An arginine sat just one step from the start of our target's chain, offering a positive charge, several hydrogen-bond donors and a long stem for other side chains to lean against. The target was a PIN domain-containing protein from a Candidatus Bathyarchaeota archaeon, and its partner was a 93-residue minibinder. Every structure and outcome you will meet was computed, and none was measured in a laboratory.

The target: MRVELLRGLRGRIVIVIDASALAKFILKEEGWERIADFLRAGTISVDHIVKEVANVIWRRLMRKEISLEDARRMFEAMREVIGKAVVIEDEMDYIDDAFEISIRRGVTVYDSLYIALSGNMKLKLLTADEVQAQAASAEEVHTIILR

The starting binder: SRRPVTEKDIERLQKAAVKLYNAILEKLPDLSDSKKQMLLRYLLRSNHKDLEKGFIGVKKFLKFSKENFEDVDDPEIKEAIKELEEIVEEVEQ

Modelled complex:
Amino acid sequence: MRVELLRGLRGRIVIVIDASALAKFILKEEGWERIADFLRAGTISVDHIVKEVANVIWRRLMRKEISLEDARRMFEAMREVIGKAVVIEDEMDYIDDAFEISIRRGVTVYDSLYIALSGNMKLKLLTADEVQAQAASAEEVHTIILR
Amino acid sequence: SRRPVTEKDIERLQKAAVKLYNAILEKLPDLSDSKKQMLLRYLLRSNHKDLEKGFIGVKKFLKFSKENFEDVDDPEIKEAIKELEEIVEEVEQ
């Protein structure tokens, strides 16, 4: 009900983005183009997303899947995207709910932060992780799953 | 003492806040990314499942808007600020 009033934000749907979806965009993984559309419309997340995406980039570098130059470029791109297209909420405002969700659904507290944010703000969750989407659905959070 | 915030209160507040948000973005297309993000952040908090926290979000949206845009010489922005302010005062009574 109230979510539809927020659609008047220039005709855009504002959605929660998790680390799996943002990492997919930054790394230009298959399907990343659809994430660009959501980022242009506006997204929201918790500040933990910065650490998670940075760690995804770092892991790719450690596995020698990308060069040091590429890793640095991707990190800078992530910082720019967040500054322009991702509203950042304080994870401490959601940590209690996230802990309870993690216990109920058997998913990490990190993943549960995005579900808690989505549930508290009555917003859909954009994710590239099917396990995350299942946990969110169990918490009555509507998801958009990226292929 | 103050009566609880209702869903209808939040809907009135959100409608006025969205009107203000859209006016700011339309009239100030060169607004910094930082200020756009802060406006959107407070506006989105109005949708919180806890209605009292949603009301706090709207009050922060109004406060930020007044601090940054009250002096802008645009009658649409000024009117939208005043309209939201009046609804906030009604809900707080």

That arginine was the target's Arg2. From the binder's first helix, Glu7 paired with its charge while Ile10 and Gln14 rested against it. The binder's second helix ran across the target's Val14, Ile44, Val87 and Glu89, and the loop after it reached the target's Asn120 and Met121. A script chose the mutations, applying each set to the best binder so far, which I'll call the working design.

## Design 1: Arg41Lys and Asn47Ala

We began with Arg41Lys and Asn47Ala, and the predicted verdict was a loss. In the second helix, Arg41 had lain against the target's Val87 and formed a salt bridge with its Glu89, while Asn47 had hydrogen-bonded to the target's Arg2 and Met121. Lysine kept the charge, but alanine gave up the amide. The variant could not be placed reliably, so we could not apportion the blame.

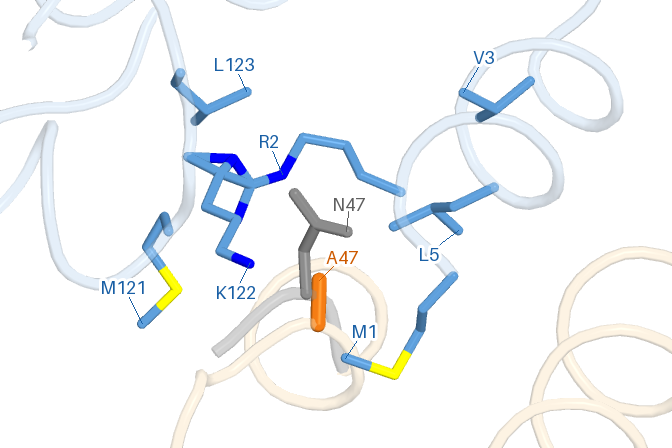
Asn47Ala near the target's Met1, Arg2 and Met121, with the old side chain gray, the new one orange and target residues blue. These views use one predicted model apiece and draw its polar contacts as dashes; some don't hold up in repeat predictions, and the text doesn't count them.

## Design 2: Asn22Thr and Arg41Met

Following Asn22Thr and Arg41Met, the target was predicted to be bound far worse than by the working design. Asn22, in the first helix, had hydrogen-bonded to the backbone of the target's Gly8. Threonine had less reach, and methionine had no charge for the target's Glu89. Either could have mattered, and no trustworthy complex emerged.

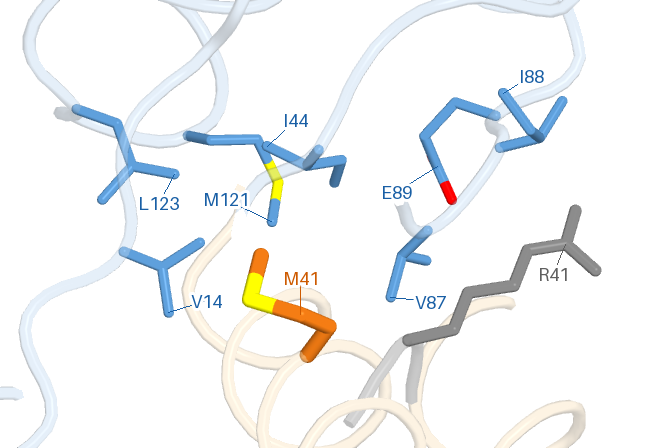
Arg41Met near the target's Val87, Ile88 and Glu89.

## Design 3: Glu11Trp and Leu25Glu

When Glu11Trp and Leu25Glu were introduced, predicted binding held steady. Tryptophan lost glutamate's contacts with the target's Met1 and Leu5, and Glu25 traded leucine's contact with the target's Arg10 for a salt bridge to its Arg12. The binder's Tyr21 also bonded to that arginine, while Glu7 let go of the target's Arg2. Gains and losses perhaps cancelled, and we kept the starting binder.

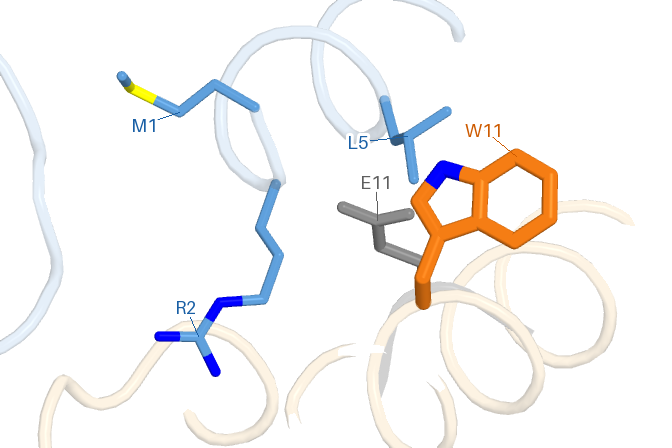
Glu11Trp beside the target's Met1, Arg2 and Leu5.

## Design 4: Asp33Tyr and Lys49Glu

If Asp33Tyr and Lys49Glu went in, the prediction said, binding would weaken greatly. Asp33 had only brushed the target's Gly83 and Lys84, and Lys49, in the loop, had shared a backbone hydrogen bond with the target's Asn120. Removing an acid near a target lysine may have hurt, as may reversing the loop's charge, but the placement was too uncertain to tell.

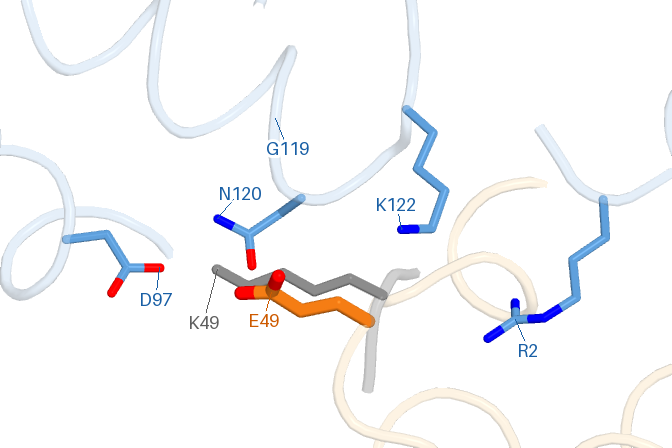
Lys49Glu near the target's Asp97, Asn120 and Lys122.

## Design 5: Lys36Phe and Gln37Tyr

Next came Lys36Phe and Gln37Tyr, and the computed verdict was a loss. Lys36 had no lasting hold on the target, but its neighbour Gln37 had hydrogen-bonded to the target's backbone at Ile82, Gly83 and Val86. A bulky tyrosine probably could not reproduce that amide's bonds, though we had neither a dependable structure nor a single mutation to check.

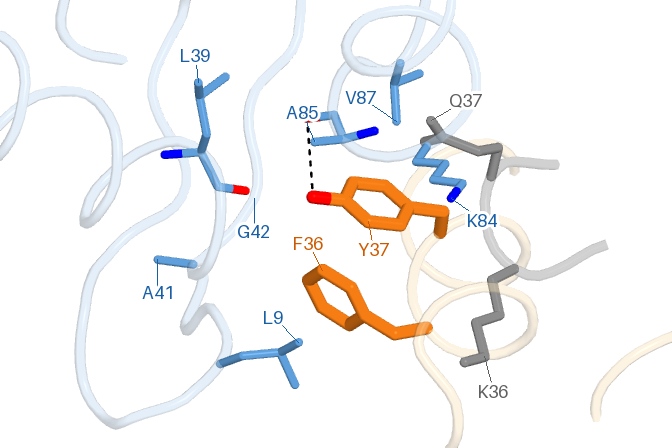
Gln37Tyr and Lys36Phe near the target's Lys84, Ala85 and Val87.

## Design 6: Arg12Lys and Asn22Pro

Following Arg12Lys and Asn22Pro, the model had the target bound better than before. Binder position 12 stayed clear of the target, and proline gave up the hydrogen bond to the target's Gly8, merely grazing it and Arg10. Elsewhere, Arg41 gained a bond to the backbone of the target's Ile88, and Asn47 added contacts with the target's Met1 and Arg2. The binder may have settled differently, though neither mutation could be credited alone. This became the working design.

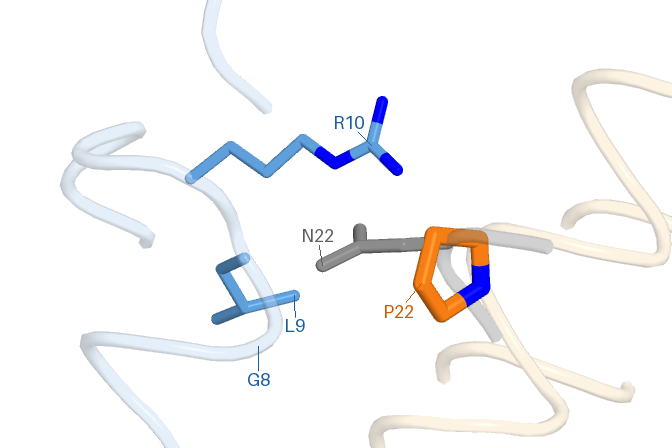
Asn22Pro beside the target's Gly8, Leu9 and Arg10.

## Design 7: Pro75Glu

When Pro75Glu was introduced, modelled binding stayed level. Neither residue engaged the target from this spot in the fourth helix, so the new charge presumably had little to act on. We did not carry it forward.

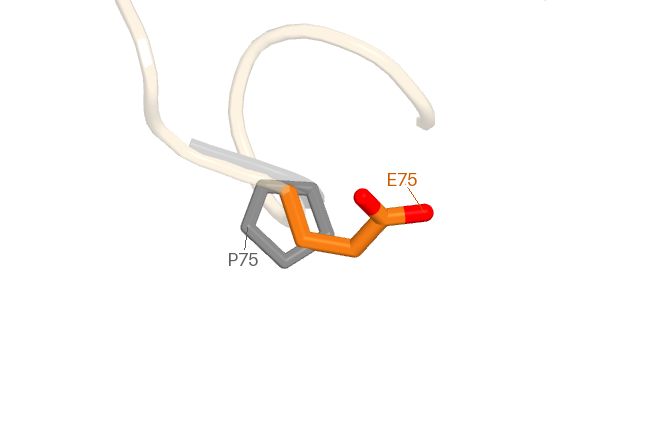
Pro75Glu, with no target residue close enough to be drawn.

## Design 8: Asn47Asp and Gly54Ala

If we made Asn47Asp and Gly54Ala, binding was expected to weaken sharply. Asn47 had been bonding to the backbones of the target's Arg2 and Met121. Aspartate has nearly the same shape, but its side chain cannot donate a hydrogen bond, which offered one explanation. Gly54, in the third helix, had not gripped the target, yet alanine might have disturbed the binder itself. No convincing arrangement was found.

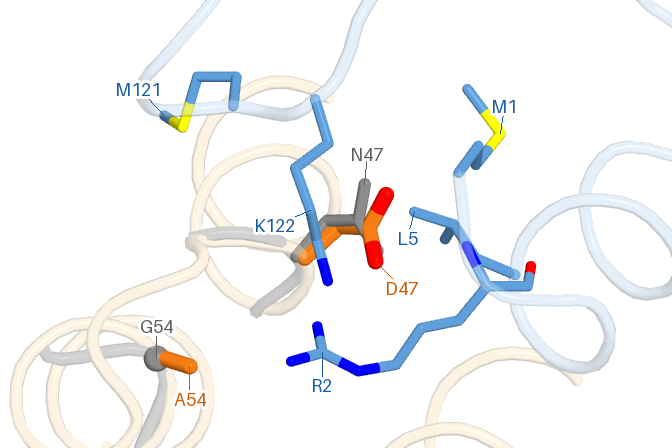
Asn47Asp and Gly54Ala laid onto the earlier design's pose, near the target's Met1, Arg2 and Met121.

## Design 9: Leu44Ala and Asn47Ser

Then came Leu44Ala and Asn47Ser, and the predicted verdict was a heavy loss. The binder's Leu44 had covered a hydrophobic patch formed by the target's Val14 and Ile44. Alanine would likely leave a gap there, and serine might fall short of asparagine's partners. The complex was too uncertain to confirm either idea.

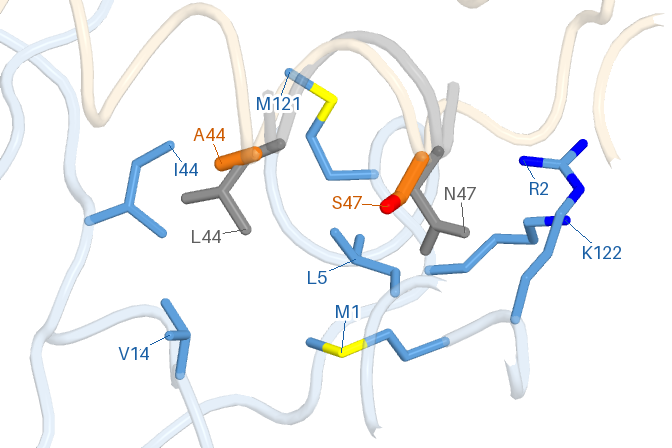
Leu44Ala and Asn47Ser laid onto the earlier design's pose, near the target's Arg2, Val14, Ile44 and Met121.

## Design 10: Leu25Ala

Following Leu25Ala alone, the target was predicted to be bound far less well. Leu25, in the first helix, had only skimmed the target's Arg12, yet with alanine the binder could no longer be positioned with confidence. So faint a contact did not explain so large a drop.

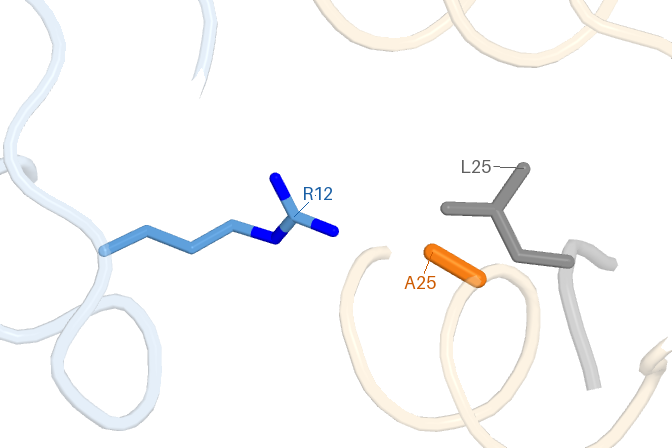
Leu25Ala near the target's Arg12.

## Design 11: Leu25Asn

When Leu25Asn was introduced, computed binding declined. Asparagine lost the light touch on the target's Arg12, although the binder's Arg45 gained a salt bridge with the target's Asp93. Perhaps position 25 needed some reach, since the longer glutamate had been tolerated, but that had been in an earlier binder with a second mutation. Leucine stayed.

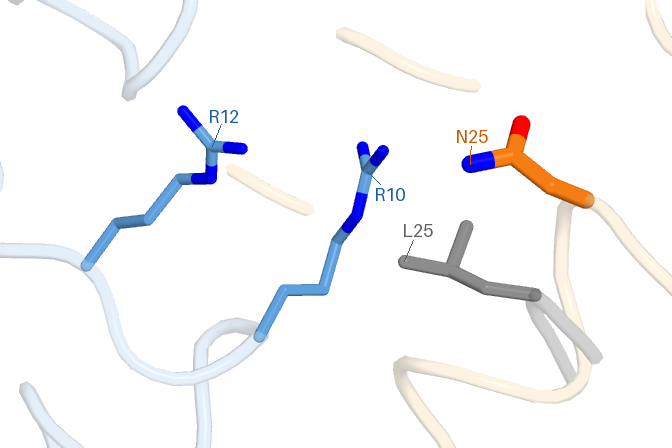
Leu25Asn near the target's Arg10 and Arg12.

## Design 12: Arg45His

If Arg45His went in, binding was predicted to improve. In the second helix, arginine had formed a salt bridge with the target's Glu89 and touched its Met121. Histidine hydrogen-bonded to that glutamate and lay against both residues, while Arg41 lost its bond to the target's Ile88. A compact polar ring apparently suited this spot better than a long, flexible charged chain. His45 joined the working design.

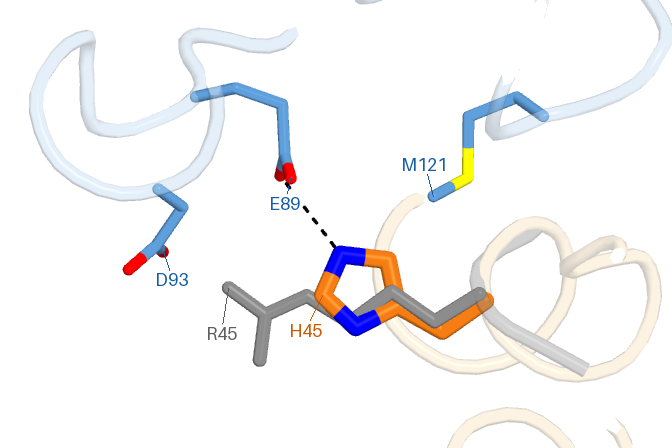
Arg45His beside the target's Glu89, Asp93 and Met121.

## Design 13: Glu7Met and Leu43Ala

We moved to Glu7Met and Leu43Ala, and the modelled verdict was a loss. Methionine gave up the salt bridge to the target's Arg2, and alanine no longer reached the target's Leu5. The binder's Ile10, Gln14 and Ser46 lost hold of Arg2 too, suggesting that the pair had loosened the grip on the start of the target's chain.

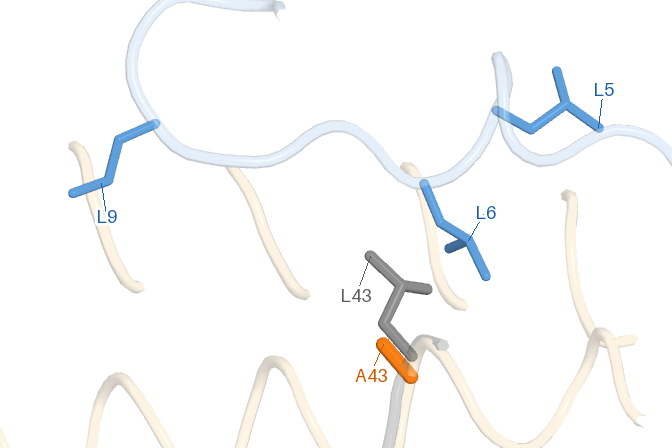
Leu43Ala near the target's Leu5, Leu6 and Leu9.

## Design 14: His48Phe and Lys60Glu

Following His48Phe and Lys60Glu, the target was expected to be bound better. In the loop, phenylalanine kept histidine's contacts with the target's Asn120 and Met121 and added its Tyr94, plausibly a good home for a nonpolar ring. Position 60, in the third helix, stayed out of contact. Asp33 gained a salt bridge with the target's Lys84, while Val18, His45 and Lys49 each shed a packing contact. The two mutations were never tested apart, and both entered the working design.

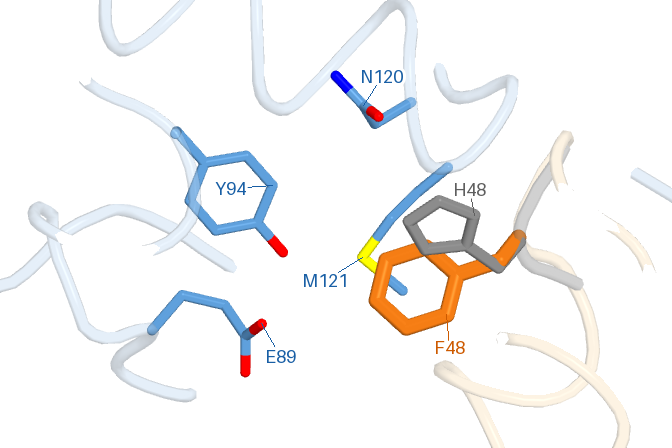
His48Phe among the target's Tyr94, Asn120 and Met121.

## Design 15: Val18Gln and Asn47Met

When Val18Gln and Asn47Met were introduced, predicted binding fell steeply. Gln18, in the first helix, kept valine's contact with the target's Gly8 and added a bond to the backbone of its Leu5. Met47 touched the target's Leu6 but lost all of asparagine's hydrogen bonds, and Ile10 and Gln14 slipped off the target's Arg2. The new contacts apparently could not replace that polar network.

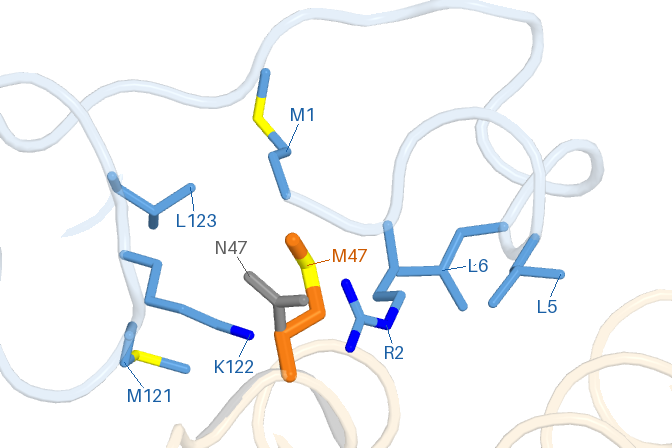
Asn47Met near the target's Arg2, Leu6 and Met121.

## Design 16: Gln14Glu and Asn47Glu

If Gln14Glu and Asn47Glu were made, the model said, binding would become much weaker. Both original amides had touched the target's Arg2, so acids might sound attractive. But glutamate at 47 was longer and had no side-chain donor for the target's backbone, which may have outweighed any attraction. No reliable complex was obtained.

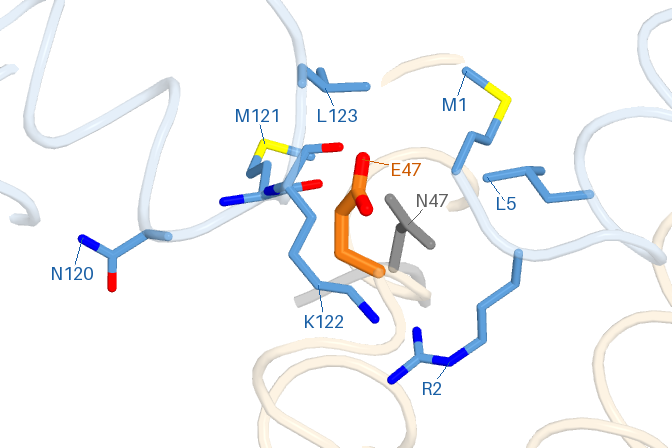
Asn47Glu laid onto the earlier design's pose, near the target's Met1, Arg2 and Met121.

## Design 17: Gln14Glu and Leu40Tyr

Gln14Glu returned with Leu40Tyr, and the predicted verdict was a large loss. Leu40, in the second helix, had nestled against the target's Val87, where tyrosine may have been too bulky. With the binder's position unresolved, the glutamate beside the target's Arg2 remained equally suspect.

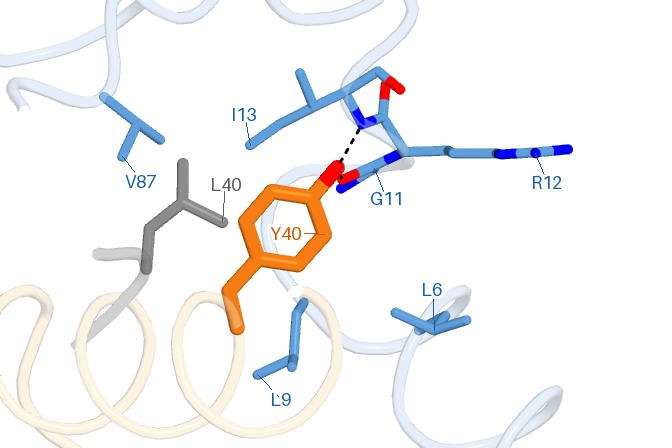
Leu40Tyr near the target's Leu9, Ile13 and Val87.

## Design 18: Gln14Arg

Following Gln14Arg, the target was predicted to be bound worse. Where glutamine had rested on the target's Arg2, arginine met its Leu6 and came close to its positively charged Lys122. Ile10 and Ser46 also lost Arg2. Repulsion was a plausible cause, and since both designs carrying glutamate had also fared poorly, a neutral side chain seemed the safest fit.

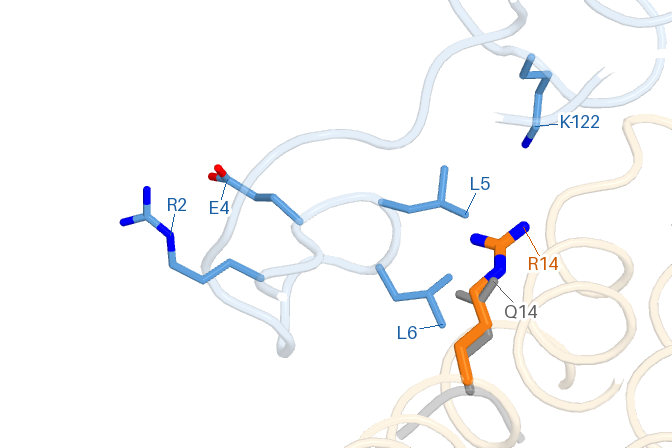
Gln14Arg near the target's Arg2, Leu6 and Lys122.

## Design 19: Leu44Trp and Asn47Asp

When Leu44Trp and Asn47Asp were introduced, computed binding dropped severely. Tryptophan may have overfilled leucine's place against the target's Val14 and Ile44, and aspartate again removed the amide that had bonded to the target's backbone. Without a credible structure, we could not separate the two.

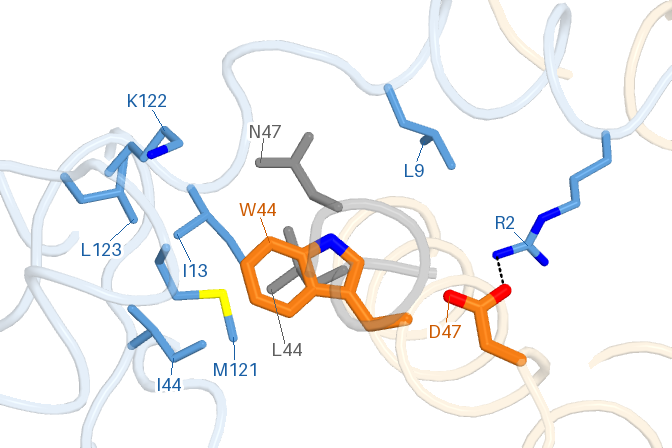
Leu44Trp and Asn47Asp near the target's Arg2, Ile44 and Met121.

## What the target wanted

The overall best was design 14, carrying Arg12Lys, Asn22Pro, Arg45His, His48Phe and Lys60Glu. Its predicted binding was far better than the starting binder's, and its interface was modelled with confidence.

Its sequence: SRRPVTEKDIEKLQKAAVKLYPAILEKLPDLSDSKKQMLLRYLLHSNFKDLEKGFIGVKEFLKFSKENFEDVDDPEIKEAIKELEEIVEEVEQ

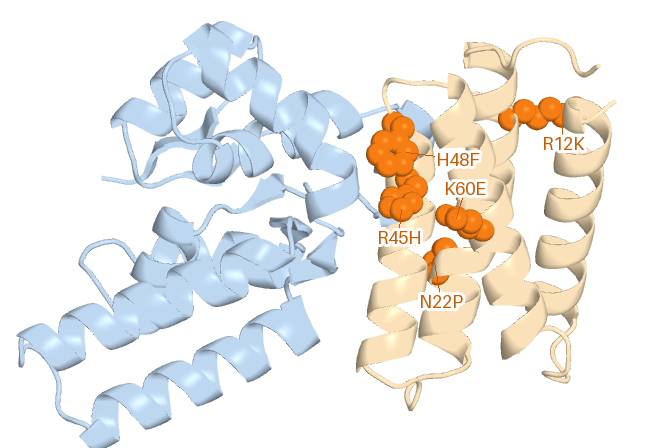
The whole final complex, with the target pale blue, the binder pale orange and the side chains that differ from the start as orange spheres.

So what did the predictions favor? Around the target's Arg2, they favored an acid at binder position 7, a hydrophobic Ile10, a neutral Gln14 and a small amide at 47 that could also bond to the target's Met121. Every design replacing Asn47 fared worse, though each carried a second mutation.

Along the second helix, they favored Gln37 for the target's backbone and leucines at 40, 43 and 44 for its hydrophobic surface. The target's Glu89 was served by Arg41's charge and by a compact His45, the only improvement traced to a single mutation. Beyond these, Phe48 met the target's Tyr94, and Asp33 paired with its Lys84.

The predictions argued against charge at binder position 14 and against alanine or asparagine at 25. More tentatively, because those mutations came in pairs, they argued against large rings at 37, 40 or 44, against trimming the second helix's leucines, and against giving up the amide at 47.